Mutating a nanobody against a DUF7455 domain-containing protein

The target is a DUF7455 domain-containing protein from Actinomycetes.

Target sequence: MTGTLTPTKPLTALDRCDRCGAQAYLRAILPSGGELLFCAHHGRQHAAALRARGAEIRDESARLIESPSVSRGR

Starting nanobody, numbered sequentially along the chain: QVQLQESGGGLVQAGGSLRLSCAVSGSSISLYFLDWYRQAPGKQRELVASLLVDDITDYADSVKGRFTITRDNAKNTVYLQMNSLKPEDTAVYYCHADRLRSAYYPGAPDYWGQGTQVTVSS

Modelled complex:
């Protein structure tokens, strides 16, 4: 039985995308216990590959409607 | 200073294979997300393959099953093995390195190579 058993700390403007440095809206919890943070763009880009390798995805991108953010393509 | 140098491009017939290499100097590749991008004439640059942490890979749909990104930490080099090449794969291929959070500092830059041309003839 797996899933999100413990709430993770909500992401804030201080949490930065590991790919581009923009504000993070997605947290990927790796099977190893580590984590990656992504902006909405890079989160959408990588989420499927991360899930396929067993990562748990915590998507807070709905908060984009509530707060200003910067999204960057690469 | 960190520098990325691609090699291995060239002219190849459809159905053929090439292996691209990206030699990195000035820093360890273990500190980065590692990517291959490509840009065909008249098109936007697109992500082809990524090597994320824990050797998790991600590929553009157009290359899944045909391309494989790998790395060799001892040689500080990233590779793109390209099999079953199609004329649509013709592009300049760029190596890209983007820092991991464990190597983070505010304002840390990402790095690009100069590109290597791949031309697939029919």
């Amino acid at each position: 039985m797996t899933g999100t058993l413990t709430p993770t700390k909500p992401l804030t403007a201080l949490d930065r995308c590991d790919r581009c440095g923009a504000q993070a809206y997605l947290r990927a919890i790796l099977p190893s216990g580590g984590e990656l943070l992504f902006c909405a763009h890079h989160g959408r880009q990588h989420a499927a590959a991360l899930r396929a390798r067993g990562a748990e995805i915590r998507d807070e991108s709905a908060r984009l409607i509530e707060s200003p953010s910067v999204s960057r393509g690469r | 200073q960190v520098q990325l140098q691609e090699s291995g491009g060239g002219l190849v017939q459809a159905g053929g294979s090439l292996r691209l290499s990206c030699a990195v100097s000035g820093s360890s590749i273990s500190l980065y997300f590692l990517d291959w991008y490509r840009q065909a004439p008249g098109k936007q640059r697109e992500l082809v393959a990524s090597l994320l942490v824990d050797d998790i890979t991600d590929y553009a749909d157009s290359v899944k099953g045909r391309f494989t990104i790998t790395r060799d930490n001892a040689k500080n080099t990233v590779y793109l093995q390209m099999n079953s090449l199609k004329p649509e794969d013709t592009a300049v291929y760029y190596c890209h390195a983007d820092r991991l959070r464990s190597a983070y500092y505010p304002g840390a830059p990402d790095y690009w190579g100069q590109g290597t041309q791949v031309t697939v003839s029919s």

Every structure and binding outcome here is a model's in silico prediction, and none is a measurement.

1. What happens with glutamine in place of Phe33 in the nanobody's CDR1 loop and phenylalanine in place of Asp54 in CDR2? The pair is predicted to be deleterious. In the starting design, Phe33 rests against the target's Asp18, Arg19 and Leu36, while Asp54 hydrogen-bonds to target Ser32. Losing either the ring or the polar partner could matter, but the model cannot place the mutant reliably, so its contacts are unknown.

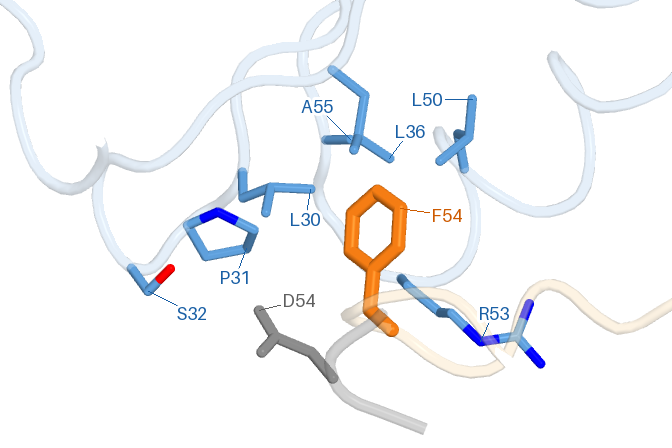
Phenylalanine in place of Asp54 near target Leu30, Ser32 and Arg53, with the old side chain gray, the new one orange and target residues blue. Throughout, dashed lines are the polar contacts of just the one model drawn; the text follows the consensus of the predictions, so the two can differ.

2. What about proline in place of Ser50 and glutamate in place of Asp58 in CDR2, with asparagine in place of Asp98 in CDR3? This design underperforms the start in silico. Ser50 only grazes the target, but Asp58 hydrogen-bonds to target His46 and Asp98 forms a salt bridge with target Arg19. No dependable structure emerges, and the loss cannot be assigned to any one mutation.

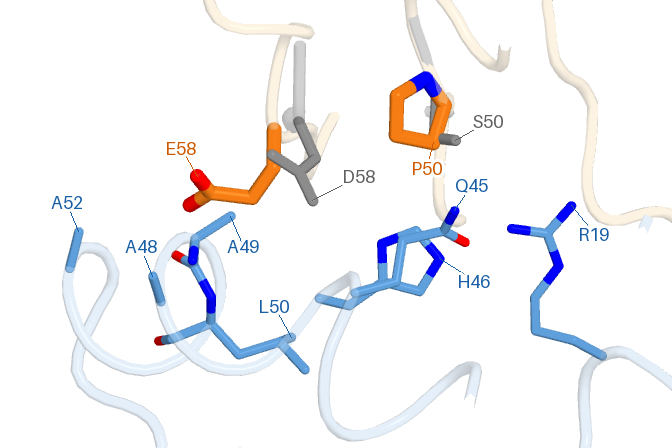
Glutamate in place of Asp58 and proline in place of Ser50, overlaid on the earlier pose near target Arg19, His46 and Ala49.

3. How does the nanobody fare with leucine in place of Phe33 and valine in place of Asp58? It is predicted to bind more weakly than the start. Valine cannot make the side-chain hydrogen bond that Asp58 offers target His46, and leucine lacks the flat face of Phe33. Either might contribute, though the mutant's placement is too uncertain to tell.

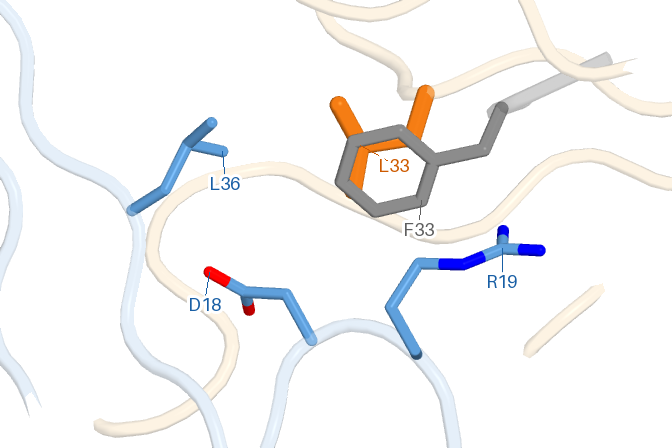
Leucine in place of Phe33, with target Asp18, Arg19 and Leu36.

4. What does leucine in place of Phe33 do alone? It is computed to be unfavorable, so the start remains the working design. The new contacts are unresolved, but hydrophobic character alone seems insufficient here. An aromatic ring may fit better against the target's Asp18, Arg19 and Leu36 than a branched chain does.

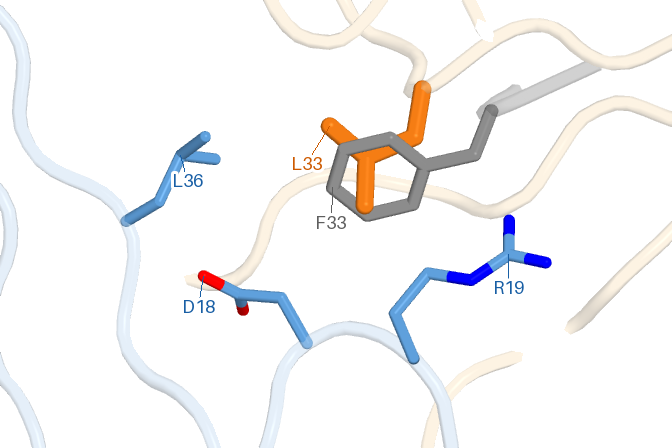
The single mutation, leucine in place of Phe33, beside target Asp18, Arg19 and Leu36.

5. What follows from tyrosine in place of Phe33, with asparagine in place of Asp98 and arginine in place of Leu100 in CDR3? The combination is predicted to be beneficial and becomes the working design. Tyr33 keeps a ring against target Asp18 and Arg19 and adds a hydrogen bond to Asp18. Asn98 trades a salt bridge for hydrogen bonds to the side chain and backbone of target Arg19. Whereas Leu100 has no lasting contact, Arg100 forms a salt bridge with target Asp18, as the binder's Arg101 gives up its own. Binder Ala108 also settles against target Cys20. A richer polar network around this target loop plausibly explains the gain, with credit belonging to the set.

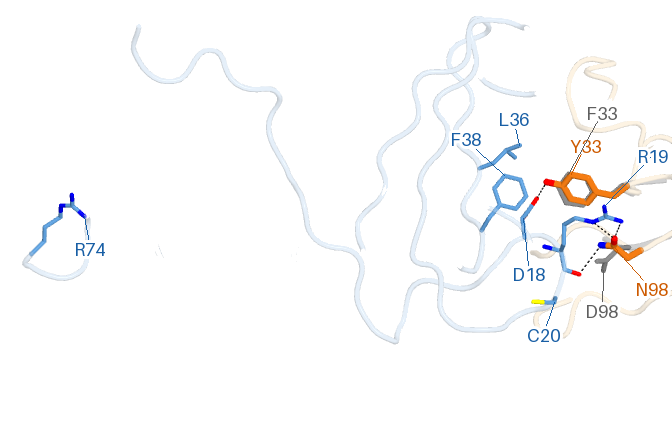
Tyrosine in place of Phe33 and asparagine in place of Asp98, near target Asp18, Arg19, Cys20 and Phe38.

6. What is the effect of tryptophan in place of Asp35 in CDR1? It is predicted to be severely damaging. Asp35 forms a salt bridge with target Arg19, which a bulky, uncharged indole cannot replace. The model finds no convincing complex, and lost charge pairing and crowding are both reasonable explanations.

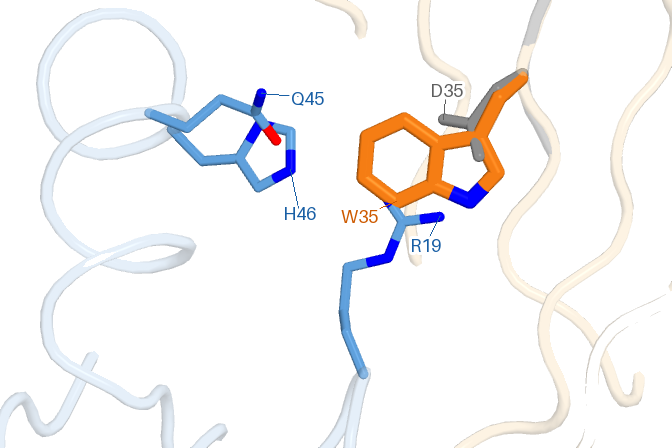
Tryptophan in place of Asp35, overlaid on the earlier pose near target Arg19, Gln45 and His46.

7. What about asparagine in place of Ser50 and proline in place of Thr57 in CDR2, plus aspartate in place of Arg101 in CDR3? This design is predicted to bind much more weakly. Ser50 and Thr57 make only glancing contact, whereas Arg101 lies against target Arg16 and Asp18 and shares a backbone hydrogen bond with the latter. An aspartate might repel target Asp18, or proline might distort CDR2, but no reliable structure separates these possibilities.

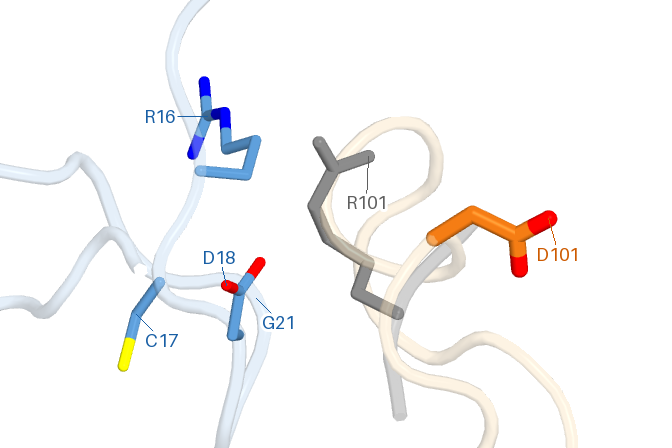
Aspartate in place of Arg101, with target Arg16, Cys17, Asp18 and Gly21.

8. How does tyrosine in place of Ile56 in CDR2 fare? It is computed to be highly unfavorable. Ile56 nestles against Leu50 and Arg53 on a target helix. The mutant's contacts cannot be read with confidence, but a long, rigid ring may fit poorly where a compact, branched side chain sits.

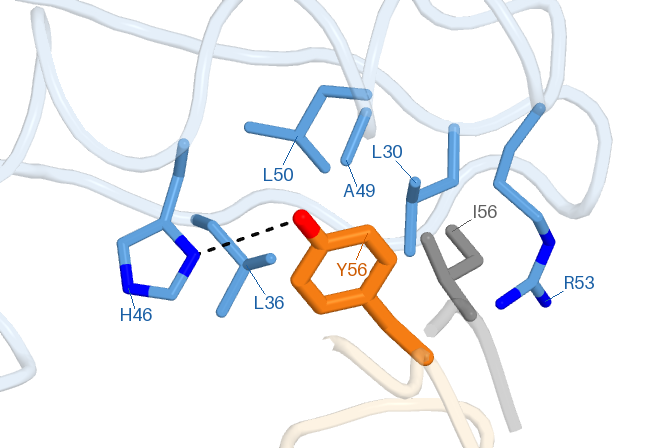
Tyrosine in place of Ile56, near target Ala49, Leu50 and Arg53.

9. What happens with histidine in place of Leu52 in CDR2, aspartate in place of Asn98 and glutamate in place of Arg100? The result greatly underperforms the working design in silico. Histidine brings polarity to the spot where Leu52 meets target His46 and Leu50. The other mutations remove the amide that bonds to target Arg19 and reverse the charge facing target Asp18. Repulsion is plausible, although the binding geometry is uncertain and no mutation is isolated.

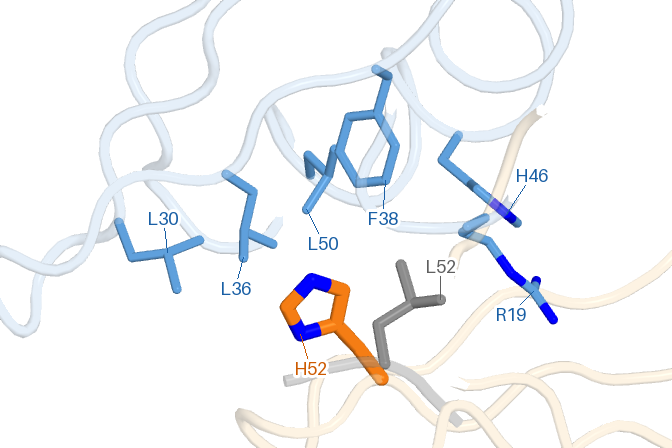
Histidine in place of Leu52, overlaid on the earlier pose near target Phe38, His46 and Leu50.

10. What does threonine in place of Leu52 do? It is predicted to be strongly deleterious. Threonine is shorter and more polar than leucine, so it probably covers target His46 and Leu50 less well. No trustworthy arrangement of the two chains is available to confirm this.

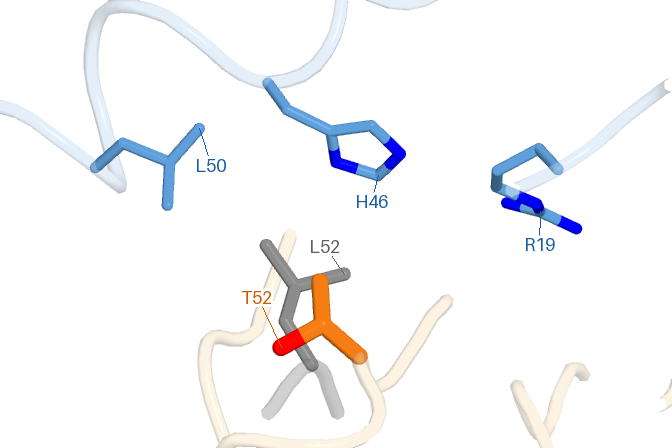
Threonine in place of Leu52, with target Arg19, His46 and Leu50.

11. What is the effect of arginine in place of Tyr33? The nanobody is predicted to bind far more weakly. Tyr33 hydrogen-bonds to target Asp18 while leaning on Arg19. Arginine could in principle pair with that aspartate, but it gives up the ring and may put like charges together beside target Arg19. Its actual contacts remain undetermined.

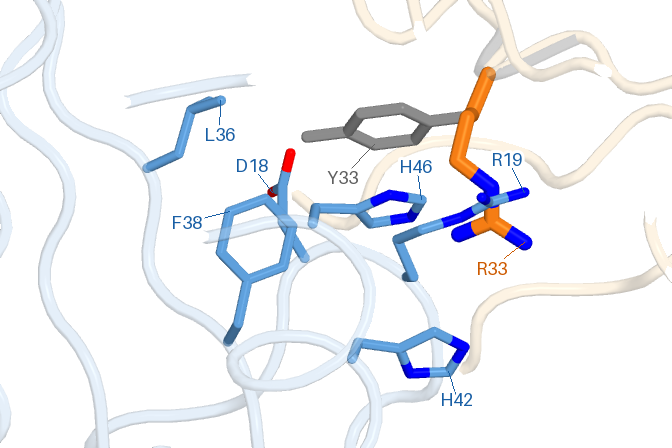
Arginine in place of Tyr33, overlaid on the earlier pose near target Asp18, Arg19 and Phe38.

12. What about tryptophan in place of Tyr33? This mutation is predicted to be very damaging, and it yields no credible complex. The indole is larger than tyrosine's ring and has no hydroxyl to offer target Asp18. Taken with the leucine and arginine results, this suggests that the position suits an aromatic ring of a particular size.

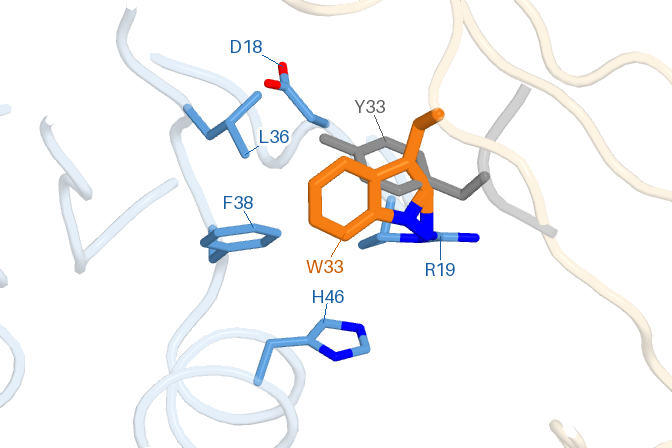
Tryptophan in place of Tyr33, near target Asp18, Arg19, Leu36 and Phe38.

13. How does lysine in place of Arg100 fare? It is computed to be unfavorable. Lys100 keeps the positive charge but loses the salt bridge to target Asp18 and finds no stable partner. Binder Asn98 shifts a hydrogen bond from the backbone of target Arg19 to that of Asp18, and binder Tyr33 gains contact with target Leu36. Meanwhile, the binder's Arg101 loses its backbone bond and Ala108 leaves target Cys20. Arginine's broad, multi-donor tip may help hold CDR3 in register.

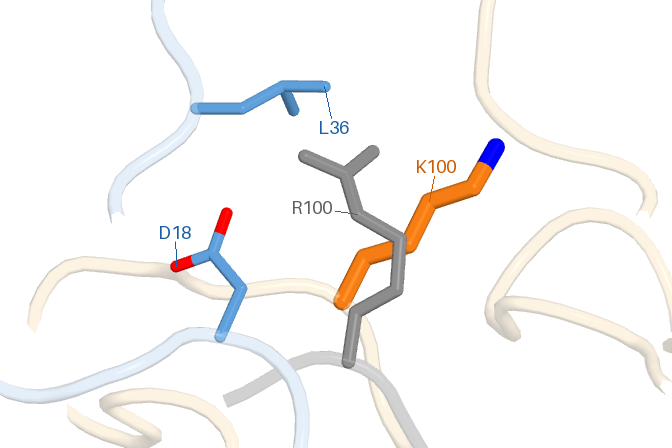
Lysine in place of Arg100, with target Asp18 and Leu36.

14. What follows from histidine in place of Asp110 in CDR3? It is predicted to be advantageous and joins the working design. Asp110 has no persistent contact with the target, whereas His110 hydrogen-bonds to the backbone of target Arg19. The likely reason is that histidine can donate a hydrogen bond to a backbone carbonyl, which a charged aspartate cannot.

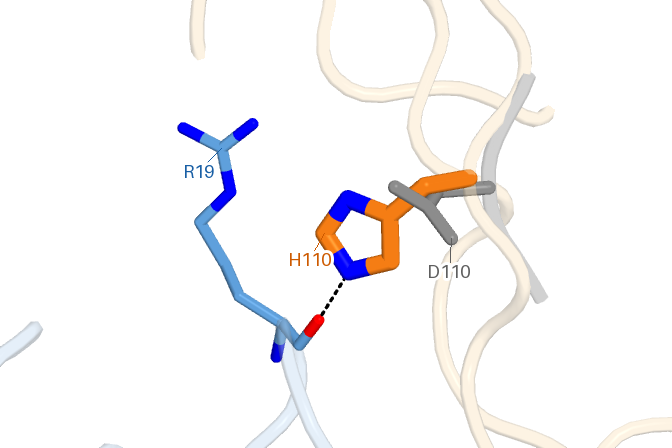
Histidine in place of Asp110, with target Arg19.

15. What does threonine in place of Ile56 do? It is predicted to be strongly deleterious, and the working design is unchanged. Threonine retains isoleucine's branching but offers less nonpolar surface to target Leu50 and Arg53. That may account for the loss, although the model settles on no clear binding mode.

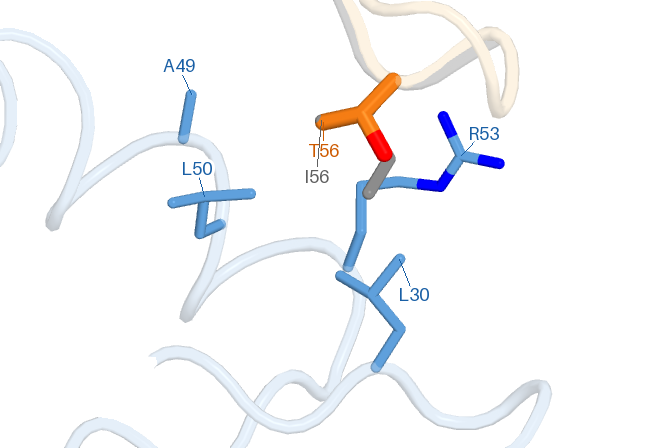
Threonine in place of Ile56, overlaid on the earlier pose near target Leu30, Ala49, Leu50 and Arg53.

16. What happens with threonine in place of Ile56 together with arginine in place of Gly107 in CDR3? The pair outperforms the working design in silico, and both mutations are kept. Thr56 touches target Ala49 as well as Leu50 and Arg53. Binder Asp54 leaves target Ser32, taking over contact with target Leu30 from binder Val53 and a backbone hydrogen bond to target Arg53 from binder Asp55. The binder's Arg100 also gains packing against target Asp18. Only Arg107 distinguishes this design from the previous one, so it accounts for the reversal when Thr56 is present. Yet, like the glycine, it merely brushes target Cys20, and its contacts do not explain the effect.

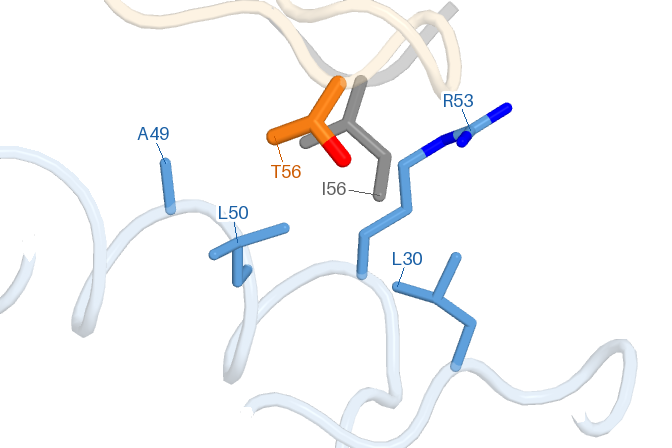
Threonine in place of Ile56, with target Leu30, Ala49, Leu50 and Arg53.

Design 16 is the best overall and is predicted to bind far more tightly than the start, with a confidently modelled interface. It carries Tyr33, Thr56, Asn98, Arg100, Arg107 and His110.

Final sequence: QVQLQESGGGLVQAGGSLRLSCAVSGSSISLYYLDWYRQAPGKQRELVASLLVDDTTDYADSVKGRFTITRDNAKNTVYLQMNSLKPEDTAVYYCHANRRRSAYYPRAPHYWGQGTQVTVSS

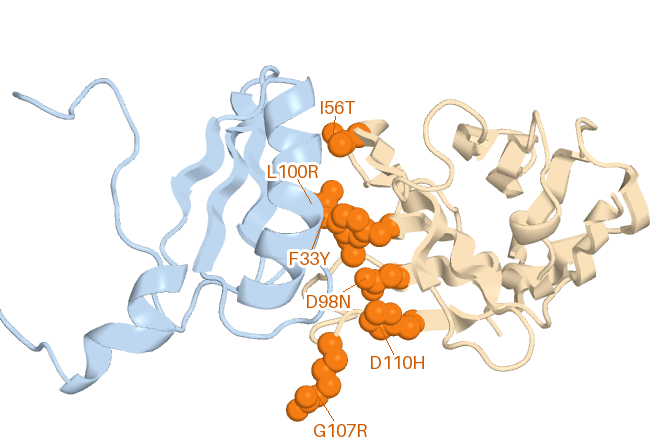
The whole final complex, with the target pale blue, the binder pale orange and side chains that differ from the start as orange spheres.

The predictions favor a binder that surrounds the target's Asp18 and Arg19 with well-matched polar partners. On the nanobody, Tyr33 and Arg100 engage the aspartate, Asp35 and Asn98 engage the arginine, and Arg101 and Ala108 lie along the same target loop. Histidine is favored at binder position 110, although its hydrogen bond is not among the final design's main contacts.

The predictions also favor compact CDR2 side chains against the target's helix and strands: Leu52 on target His46 and Leu50, Val53 on target Leu36, and Asp54 in a salt bridge with target Arg53. Binder position 56 suits a small branched residue, either isoleucine or, when Arg107 accompanies it, threonine.

They disfavor leucine, arginine or tryptophan at binder position 33, tryptophan at 35, threonine at 52, tyrosine or an unaccompanied threonine at 56, and even the conservative lysine at 100. In these models, a side chain needs the appropriate shape as well as the appropriate charge or hydrophobicity, and its value can depend on a mutation in another loop.